Walking a nanobody across a nucleotidyltransferase domain, one swap at a time

The target is a nucleotidyltransferase domain-containing protein from unclassified Treponema, and the sequence used here may be only one domain of it. The binder is a nanobody of 115 residues, a single antibody domain that reaches its target mostly through three loops, CDR1, CDR2 and CDR3. Both chains are numbered sequentially, so the nanobody numbers don't follow an antibody scheme.

Target sequence: MDTPSLDPVIATLLAELRASLGPAIREVWLFGSRARGDAQDGSDYDLLVVANGEVSDLKRKVQDAEWACMELHNALVSSIVYTEAQWDERKQTPFGWNIQREGKLVA

Starting binder sequence: QVQLQESGGGLVQPGGSLRLSCAASGSISSIYAMGWYRQPPGKQREWVATILKSGGINYADSVKGRFAISRDNAKNTVYLQMNDLKPEDTAVYYCNALQKGTVSWGQGTQVTVSS

Backbone model:
Amino acid sequence: MDTPSLDPVIATLLAELRASLGPAIREVWLFGSRARGDAQDGSDYDLLVVANGEVSDLKRKVQDAEWACMELHNALVSSIVYTEAQWDERKQTPFGWNIQREGKLVA
Amino acid sequence: QVQLQESGGGLVQPGGSLRLSCAASGSISSIYAMGWYRQPPGKQREWVATILKSGGINYADSVKGRFAISRDNAKNTVYLQMNDLKPEDTAVYYCNALQKGTVSWGQGTQVTVSS
Repeated sequence: MDTPSLDPVIATLLAELRASLGPAIREVWLFGSRARGDAQDGSDYDLLVVANGEVSDLKRKVQDAEWACMELHNALVSSIVYTEAQWDERKQTPFGWNIQREGKLVA
Repeated sequence: QVQLQESGGGLVQPGGSLRLSCAASGSISSIYAMGWYRQPPGKQREWVATILKSGGINYADSVKGRFAISRDNAKNTVYLQMNDLKPEDTAVYYCNALQKGTVSWGQGTQVTVSS
């Protein structure tokens, strides 16, 4: 069965985030060259993770997930972590407009 | 390369239970994570549950408290126990396995919840 392709790197990141944060995960966006479709092999993954919780704990868990991607796939994932309140504010900036325009919601 | 075979689907009345199995074979020693997904009629495939090699487990909000994922390492099989089934749970259920550089999928098993 073919499924909409889920890049193994993104699949790994999501599996880790889902296992550690579960319902606290609100949105996960892919942006940058891989979202635009102009990435080459080896390009970084740019992710935005929107979650509820204490920011330092969220960042630590996201870093663990990024490490899993490096360990398993030799892939560099660079994540921005916002709470829902922070994302609501940043949606109204050029950065937020770019993610909403060119990004792909992956979770 | 890992091959996955789902089984255990079927027709069940609302409120009933089913247990799905996903047997893994082939290059299984490097499986990092396994998960269950479902594709309801006319809808996109959606995540249901994840189990990591490390033992981490979580569920989608829509099934939390009703579904339970588990693993039997001796049989290289992951299960999804589905309780209190609702018509909204009707879907083809797929398992997947994550390994270095690849994601493998099973062929799916149909679950139909109808009175």

In the starting model, the binder sits along a target helix, touching P8, A11, T12, A15, E16, R18 and A19, with G22 just beyond. A second patch is formed by the target's L72 and H73. Much of this surface is small and greasy, with polar or charged spots at T12, E16, R18 and H73. From the binder, CDR1 sends Y32 to T12, E16 and L72. CDR2 places T50 and L52 on the alanines and N58 near the end of the helix. CDR3 adds L98, K100, G101 and V103, and the framework residue W47 rests on R18.

Every structure and every outcome below is a computed estimate, and only experiments could confirm them. Each trial is compared with the template, meaning the best design so far. A swap predicted to improve on the template is carried forward, and any other is dropped.

Trial 1: Tell me if G56K compromises binding. G56 is in the binder's CDR2, where it only grazes the target's A19.

Result: It doesn't; binding is predicted to be far stronger, and K56 joins the template. The lysine now lies against the target's A19 and S20. The likely reason is reach: glycine has no side chain to offer, while lysine has a long one.

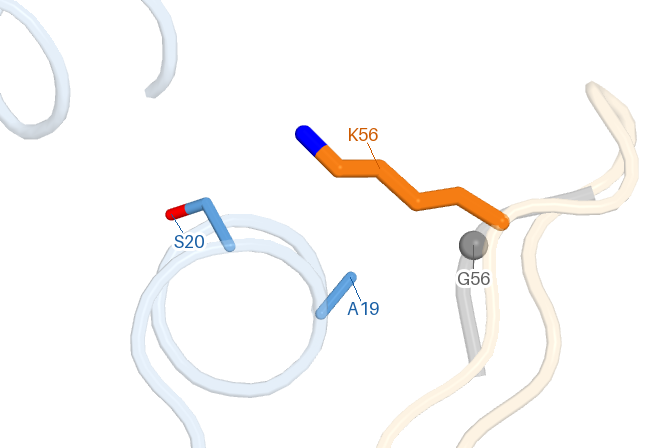
G56K in CDR2, with the old side chain in gray, the new one in orange and the target's A19 and S20 in blue. These views use one predicted model apiece and draw its polar contacts as dashes; the text follows the consensus of the predictions, so the two can differ.

Trial 2: Is Y32F likely to make the binder stickier toward the target? Y32, in CDR1, hydrogen-bonds to the target's E16 and also rests against E16 and L72.

Result: No, it's likely much less sticky, and the template stands. F32 still covers E16 and L72, and touches T12 as well, but the hydrogen bond is gone. Phenylalanine is tyrosine without the hydroxyl, so the lost bond to E16 is the probable cause.

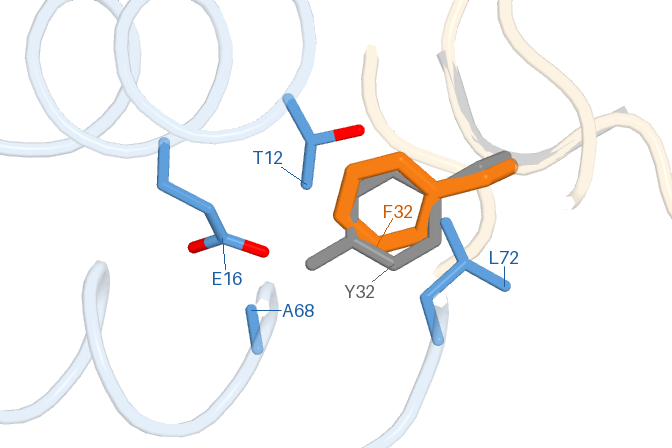
Y32F in CDR1, with the target's T12, E16, A68 and L72.

Trial 3: What's the verdict on G101T? G101 is in CDR3, and its backbone hydrogen-bonds to the target's H73.

Result: Unfavourable, with far weaker binding predicted, so G101 stays. T101 only brushes the target's P8. The backbone of neighbouring K100 takes over the bond to H73, while V103 loses its contact with P8. Threonine's extra bulk probably disturbs the way this part of the loop settles.

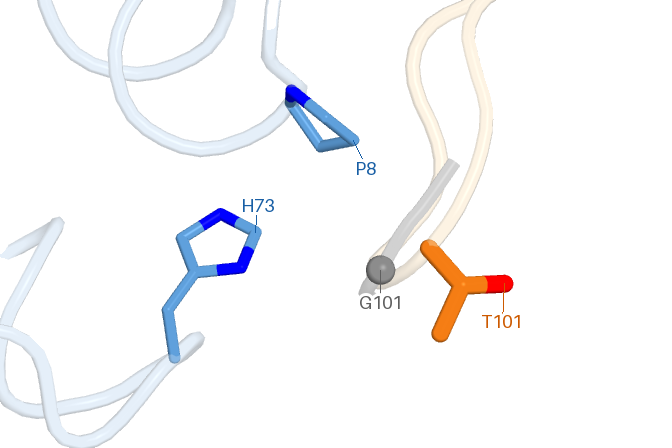
G101T in CDR3, with the target's P8 and H73.

Trial 4: Predict the outcome of N58D on complex formation with the target. N58, in CDR2, uses its side chain to hydrogen-bond to the backbone of the target's R18 and A19, and it packs against A19 and G22.

Result: Complex formation is predicted to be strongly disfavoured, and the template is unchanged. D58 leans on R18 instead, and its hydrogen bonds disappear. Nearby, the binder's W47 loses G22 and D61 loses P23. Aspartate is about the size of asparagine but negatively charged, and being close to R18 apparently doesn't make up for the lost bonds.

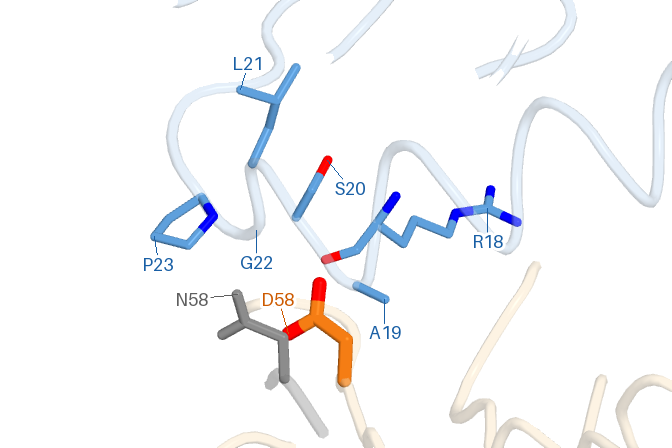
N58D in CDR2, with the target's R18, A19, S20, L21, G22 and P23.

Trial 5: What happens to binding in the K100Y variant? K100 is in CDR3, with its side chain lying against the target's L72.

Result: It likely goes down, and by a lot, so K100 is kept. The model finds no placement it trusts for this variant, which leaves no new contacts to read. Tyrosine swaps a flexible, positively charged chain for a rigid ring, and either difference could matter.

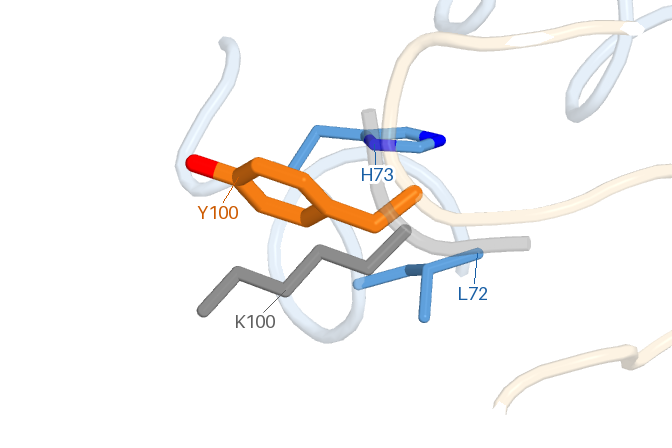
K100Y in CDR3, the variant laid onto the earlier design's pose, with the target's L72 and H73.

Trial 6: Tell me if K100L compromises binding. This is the same CDR3 lysine against the target's L72, now replaced by a greasy side chain.

Result: Yes, binding is predicted to be badly compromised, and the lysine remains. Again there is no reliable pose. Leucine might look like a natural partner for L72, but like tyrosine it lacks lysine's positive charge. That shared loss may be the reason, although the template's contacts show no charged partner for K100.

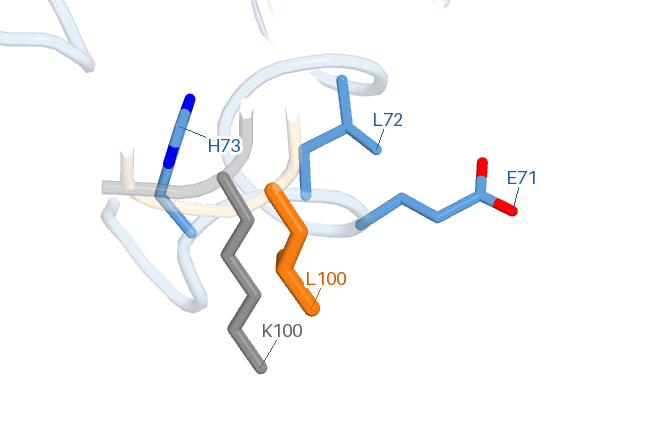
K100L in CDR3, with the target's E71, L72 and H73.

Trial 7: Is L52R likely to make the binder stickier toward the target? L52, in CDR2, packs against the target's A15 and A19.

Result: No, it's likely far less sticky, and L52 stays in the template. The variant can't be placed with confidence. Arginine is large and charged, which probably suits two small, greasy alanines poorly.

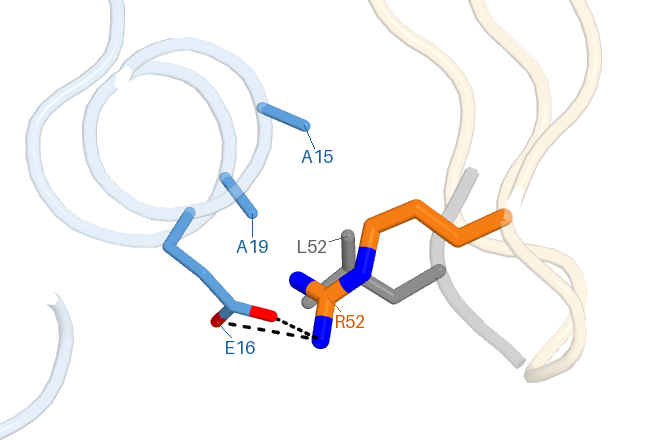
L52R in CDR2, with the target's A15, E16 and A19.

Trial 8: What's the verdict on L98N? L98 is in CDR3, covering the target's P8, A11 and T12.

Result: Unfavourable, with much weaker binding expected, so the swap is dropped. The modelled pose is too uncertain to interpret. Asparagine is polar, and it likely gives up the greasy contact that leucine makes with P8 and A11.

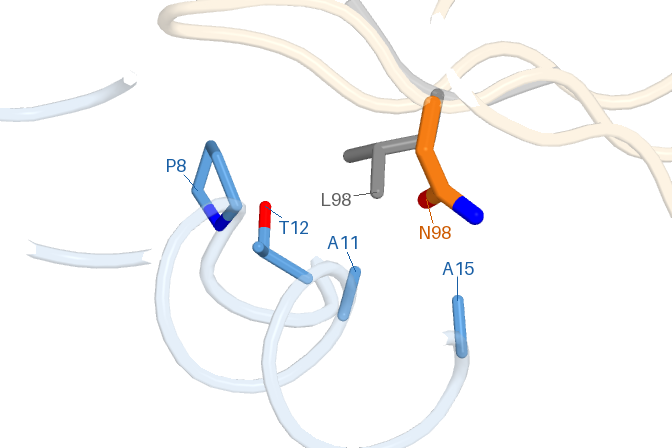
L98N in CDR3, with the target's P8, A11, T12 and A15.

Trial 9: Predict the outcome of Y32R on complex formation with the target. The template's Y32 hydrogen-bonds to the target's E16 and packs on E16 and L72.

Result: Complex formation is predicted to be strongly disfavoured, and Y32 holds its place. No dependable pose emerges. Arginine's positive charge should be attracted to E16, but that evidently can't replace what tyrosine provides, a ring and a hydroxyl together.

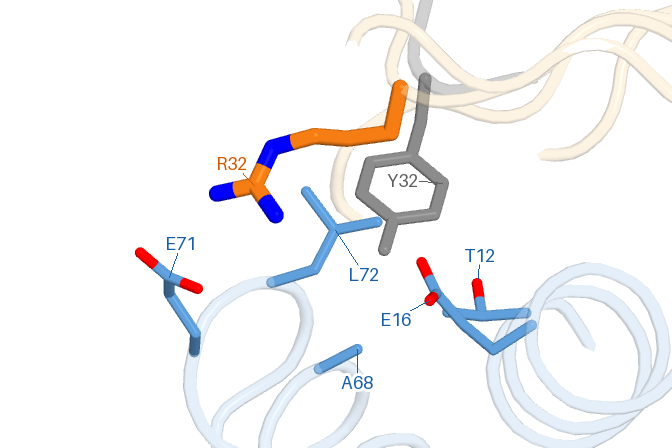
Y32R in CDR1, with the target's T12, E16, A68, E71 and L72.

Trial 10: What happens to binding in the Y32L variant? The same tyrosine, with its bond to the target's E16 and its contact with L72, gives way to a purely greasy side chain.

Result: It likely goes down sharply, and the template doesn't change. The model is unsure where the variant sits. Leucine could still meet L72, but it has no polar group for E16, which fits the loss seen with phenylalanine.

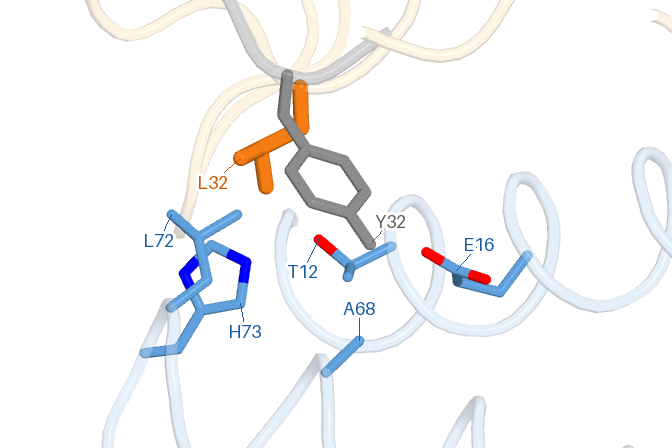
Y32L in CDR1, the variant laid onto the earlier design's pose, with the target's T12, E16, A68, L72 and H73.

Trial 11: Tell me if Y32K compromises binding. Lysine replaces the CDR1 tyrosine that bonds to the target's E16 and rests on L72.

Result: Yes, binding is predicted to be severely compromised, so tyrosine remains. There is no trustworthy pose here either. As with arginine, a positive charge near E16 doesn't appear to compensate for the missing aromatic ring and hydroxyl.

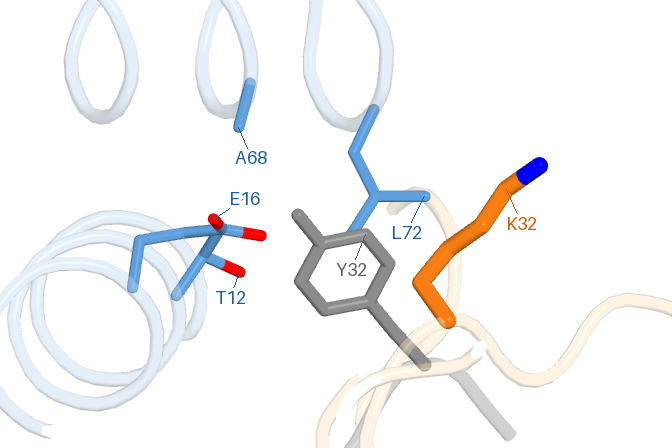
Y32K in CDR1, with the target's T12, E16, A68 and L72.

Trial 12: Is L98Y likely to make the binder stickier toward the target? L98 lies against the target's P8, A11 and T12.

Result: No, it's likely far less sticky, and L98 is retained. The variant's position isn't resolved with any confidence. Tyrosine is much bulkier than leucine, so it may simply be too big for this spot.

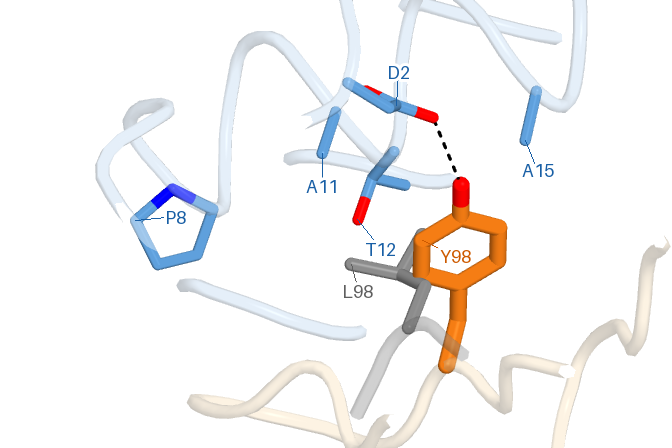
L98Y in CDR3, with the target's D2, P8, A11, T12 and A15.

Trial 13: What's the verdict on L52N? L52 is the CDR2 leucine that packs on the target's A15 and A19.

Result: Unfavourable, with binding predicted to be far weaker, and the template stays put. Once more, the pose is unreliable. Asparagine carries no charge, unlike the arginine tried here, but it is still polar, and polarity next to the alanines is the likely problem in both.

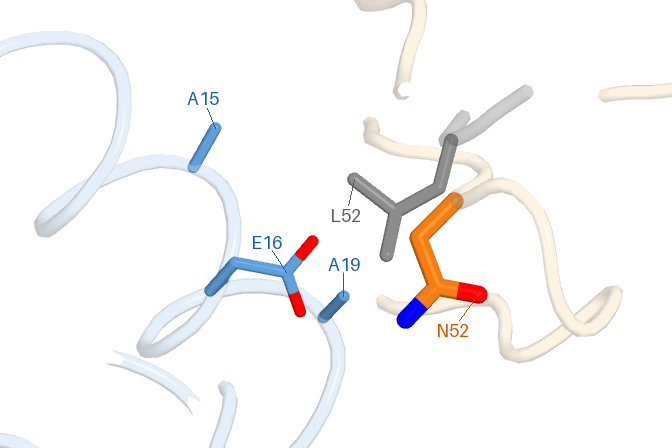
L52N in CDR2, with the target's A15, E16 and A19.

Trial 14: Predict the outcome of N58H on complex formation with the target. The N58 side chain hydrogen-bonds to the backbone of the target's R18 and A19 and packs on A19 and G22.

Result: Complex formation is predicted to be strongly disfavoured, and N58 stays. The model offers no firm placement. Histidine can form hydrogen bonds too, but it is bulkier than asparagine and probably can't reproduce the same compact fit.

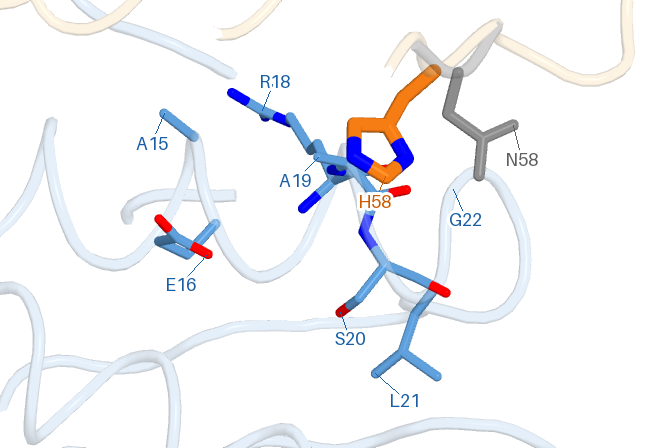
N58H in CDR2, the variant laid onto the earlier design's pose, with the target's A15, E16, R18, A19, S20, L21 and G22.

Trial 15: What happens to binding in the Y32D variant? An acid takes the place of the tyrosine that bonds to the target's E16 and packs on E16 and L72.

Result: It likely drops steeply, so Y32 is kept. No confident arrangement is found. Aspartate loses the ring and puts a negative charge near the negative E16, where repulsion is to be expected.

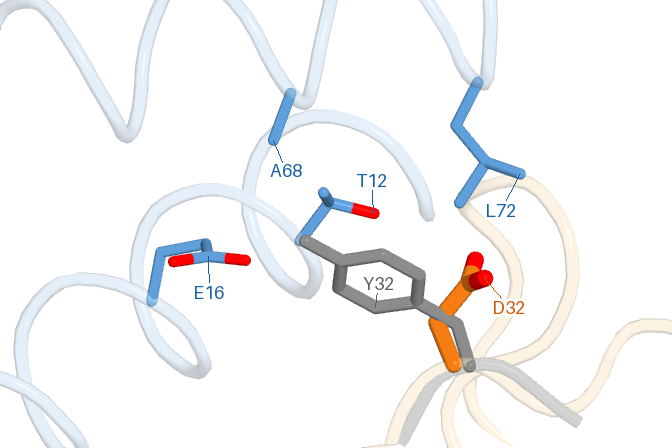
Y32D in CDR1, the variant laid onto the earlier design's pose, with the target's T12, E16, A68 and L72.

Trial 16: Tell me if T102S compromises binding. T102 is in CDR3 and makes only a glancing contact with the target's P8.

Result: It doesn't; binding is predicted to be stronger, and S102 enters the template. The serine touches P8 just as lightly. The gains are next door: the binder's V103 now reaches L6 and A11, and the W105 side chain hydrogen-bonds to the backbone of S5. Serine is slightly smaller than threonine, which may let the neighbours settle closer.

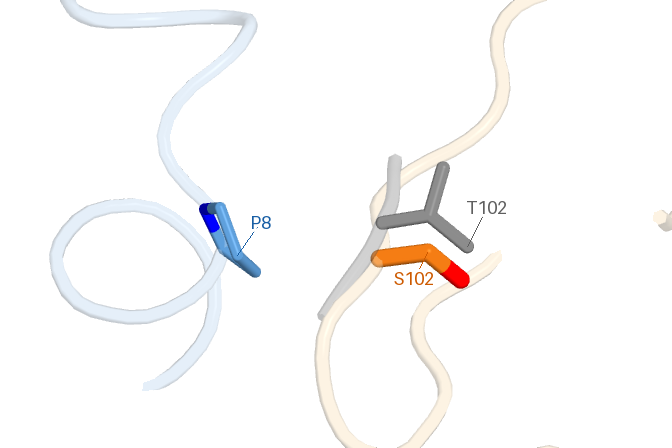
T102S in CDR3, with the target's P8.

Trial 17: Is S102F likely to make the binder stickier toward the target? S102, new to the template, grazes the target's P8.

Result: Yes, it's likely stickier, and F102 is carried forward. Yet the phenylalanine also just grazes P8, and no other contact change is seen. The contacts don't explain this gain.

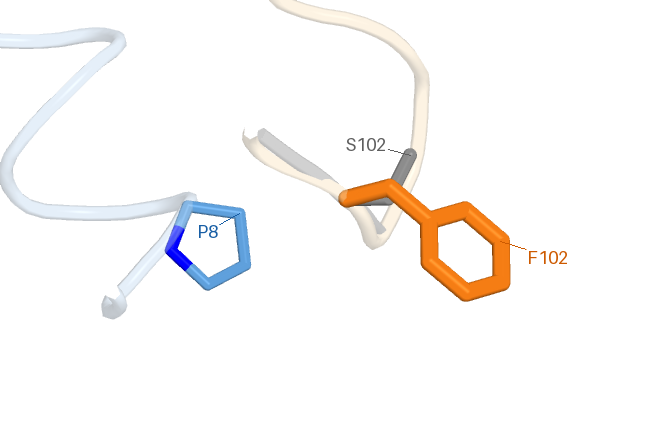
S102F in CDR3, with the target's P8.

Trial 18: What's the verdict on L98I? L98 packs on the target's P8, A11 and T12.

Result: Favourable: binding is predicted to improve, and I98 joins the template. Isoleucine keeps A11 and T12 but gives up P8, while the binder's Y32 gains contact with T12. The two side chains are equally greasy and equal in size, so the difference in shape is the likely cause.

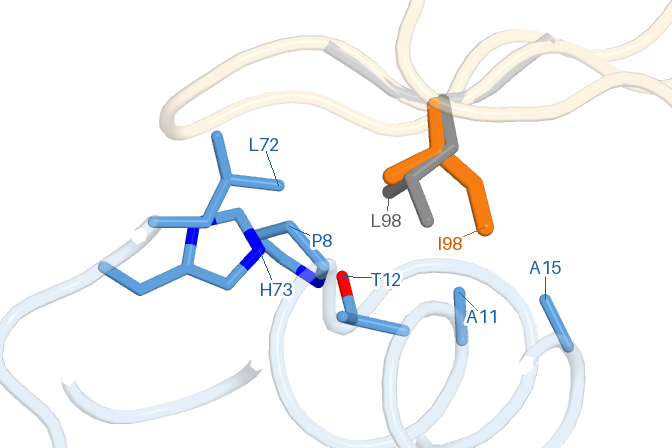
L98I in CDR3, with the target's P8, A11, T12, A15, L72 and H73.

Trial 19: Predict the outcome of K56Y on complex formation with the target. K56 came in with the first trial and packs on the target's A19 and S20.

Result: Complex formation is predicted to be disfavoured, and K56 stays. Y56 barely meets A19 and loses S20. Tyrosine is large enough to make contact, so size alone isn't what counts here; lysine's flexible chain probably suits the spot better.

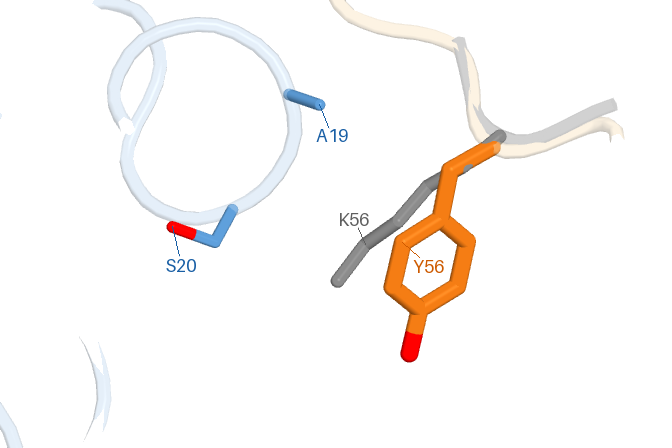
K56Y in CDR2, with the target's A19 and S20.

The best design is therefore the template after L98I. It differs from the start at three positions, with K56, I98 and F102, and is predicted to bind far better than the starting nanobody.

Final binder sequence: QVQLQESGGGLVQPGGSLRLSCAASGSISSIYAMGWYRQPPGKQREWVATILKSGKINYADSVKGRFAISRDNAKNTVYLQMNDLKPEDTAVYYCNAIQKGFVSWGQGTQVTVSS

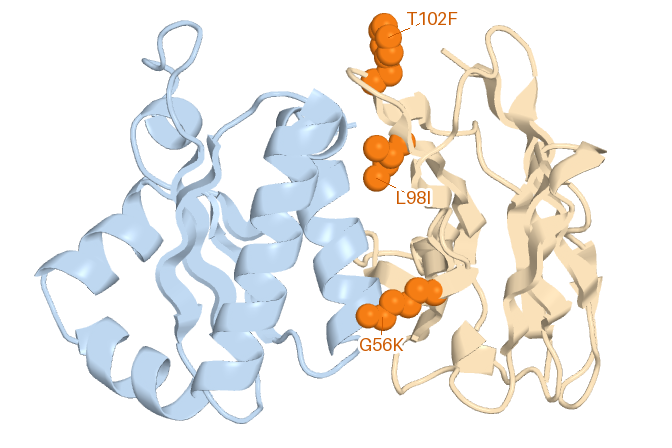
The whole final complex, with the target in pale blue, the binder in pale orange and the side chains that differ from the start as orange spheres.

What does this target want from a binder? Along its first helix, the predictions favor greasy side chains of moderate size. Position 52 needs leucine over A15 and A19, since both polar replacements fail. Position 98 needs leucine or, better, isoleucine over A11 and T12, and neither polar asparagine nor bulky tyrosine will do.

Position 32 needs tyrosine, which pairs a ring over L72 with a hydrogen bond to E16. Removing only the hydroxyl is costly, and none of the greasy or charged substitutes makes up for it. Position 58 needs asparagine, a small, uncharged side chain that bonds to the backbone of R18 and A19. Position 56 favors lysine over both glycine and tyrosine.

Near L72 and H73, the predictions favor keeping K100 and G101. The reason for lysine is less certain, and the glycine was tested against threonine alone. Position 102 improves from threonine to serine to phenylalanine while hardly touching the target, so treat that as an observation rather than a rule. V103 and W105 make useful-looking contacts with the start of the target chain, but neither was varied. Above all, avoid placing charged or polar groups against the alanines, and don't count on charge alone to satisfy E16 or R18.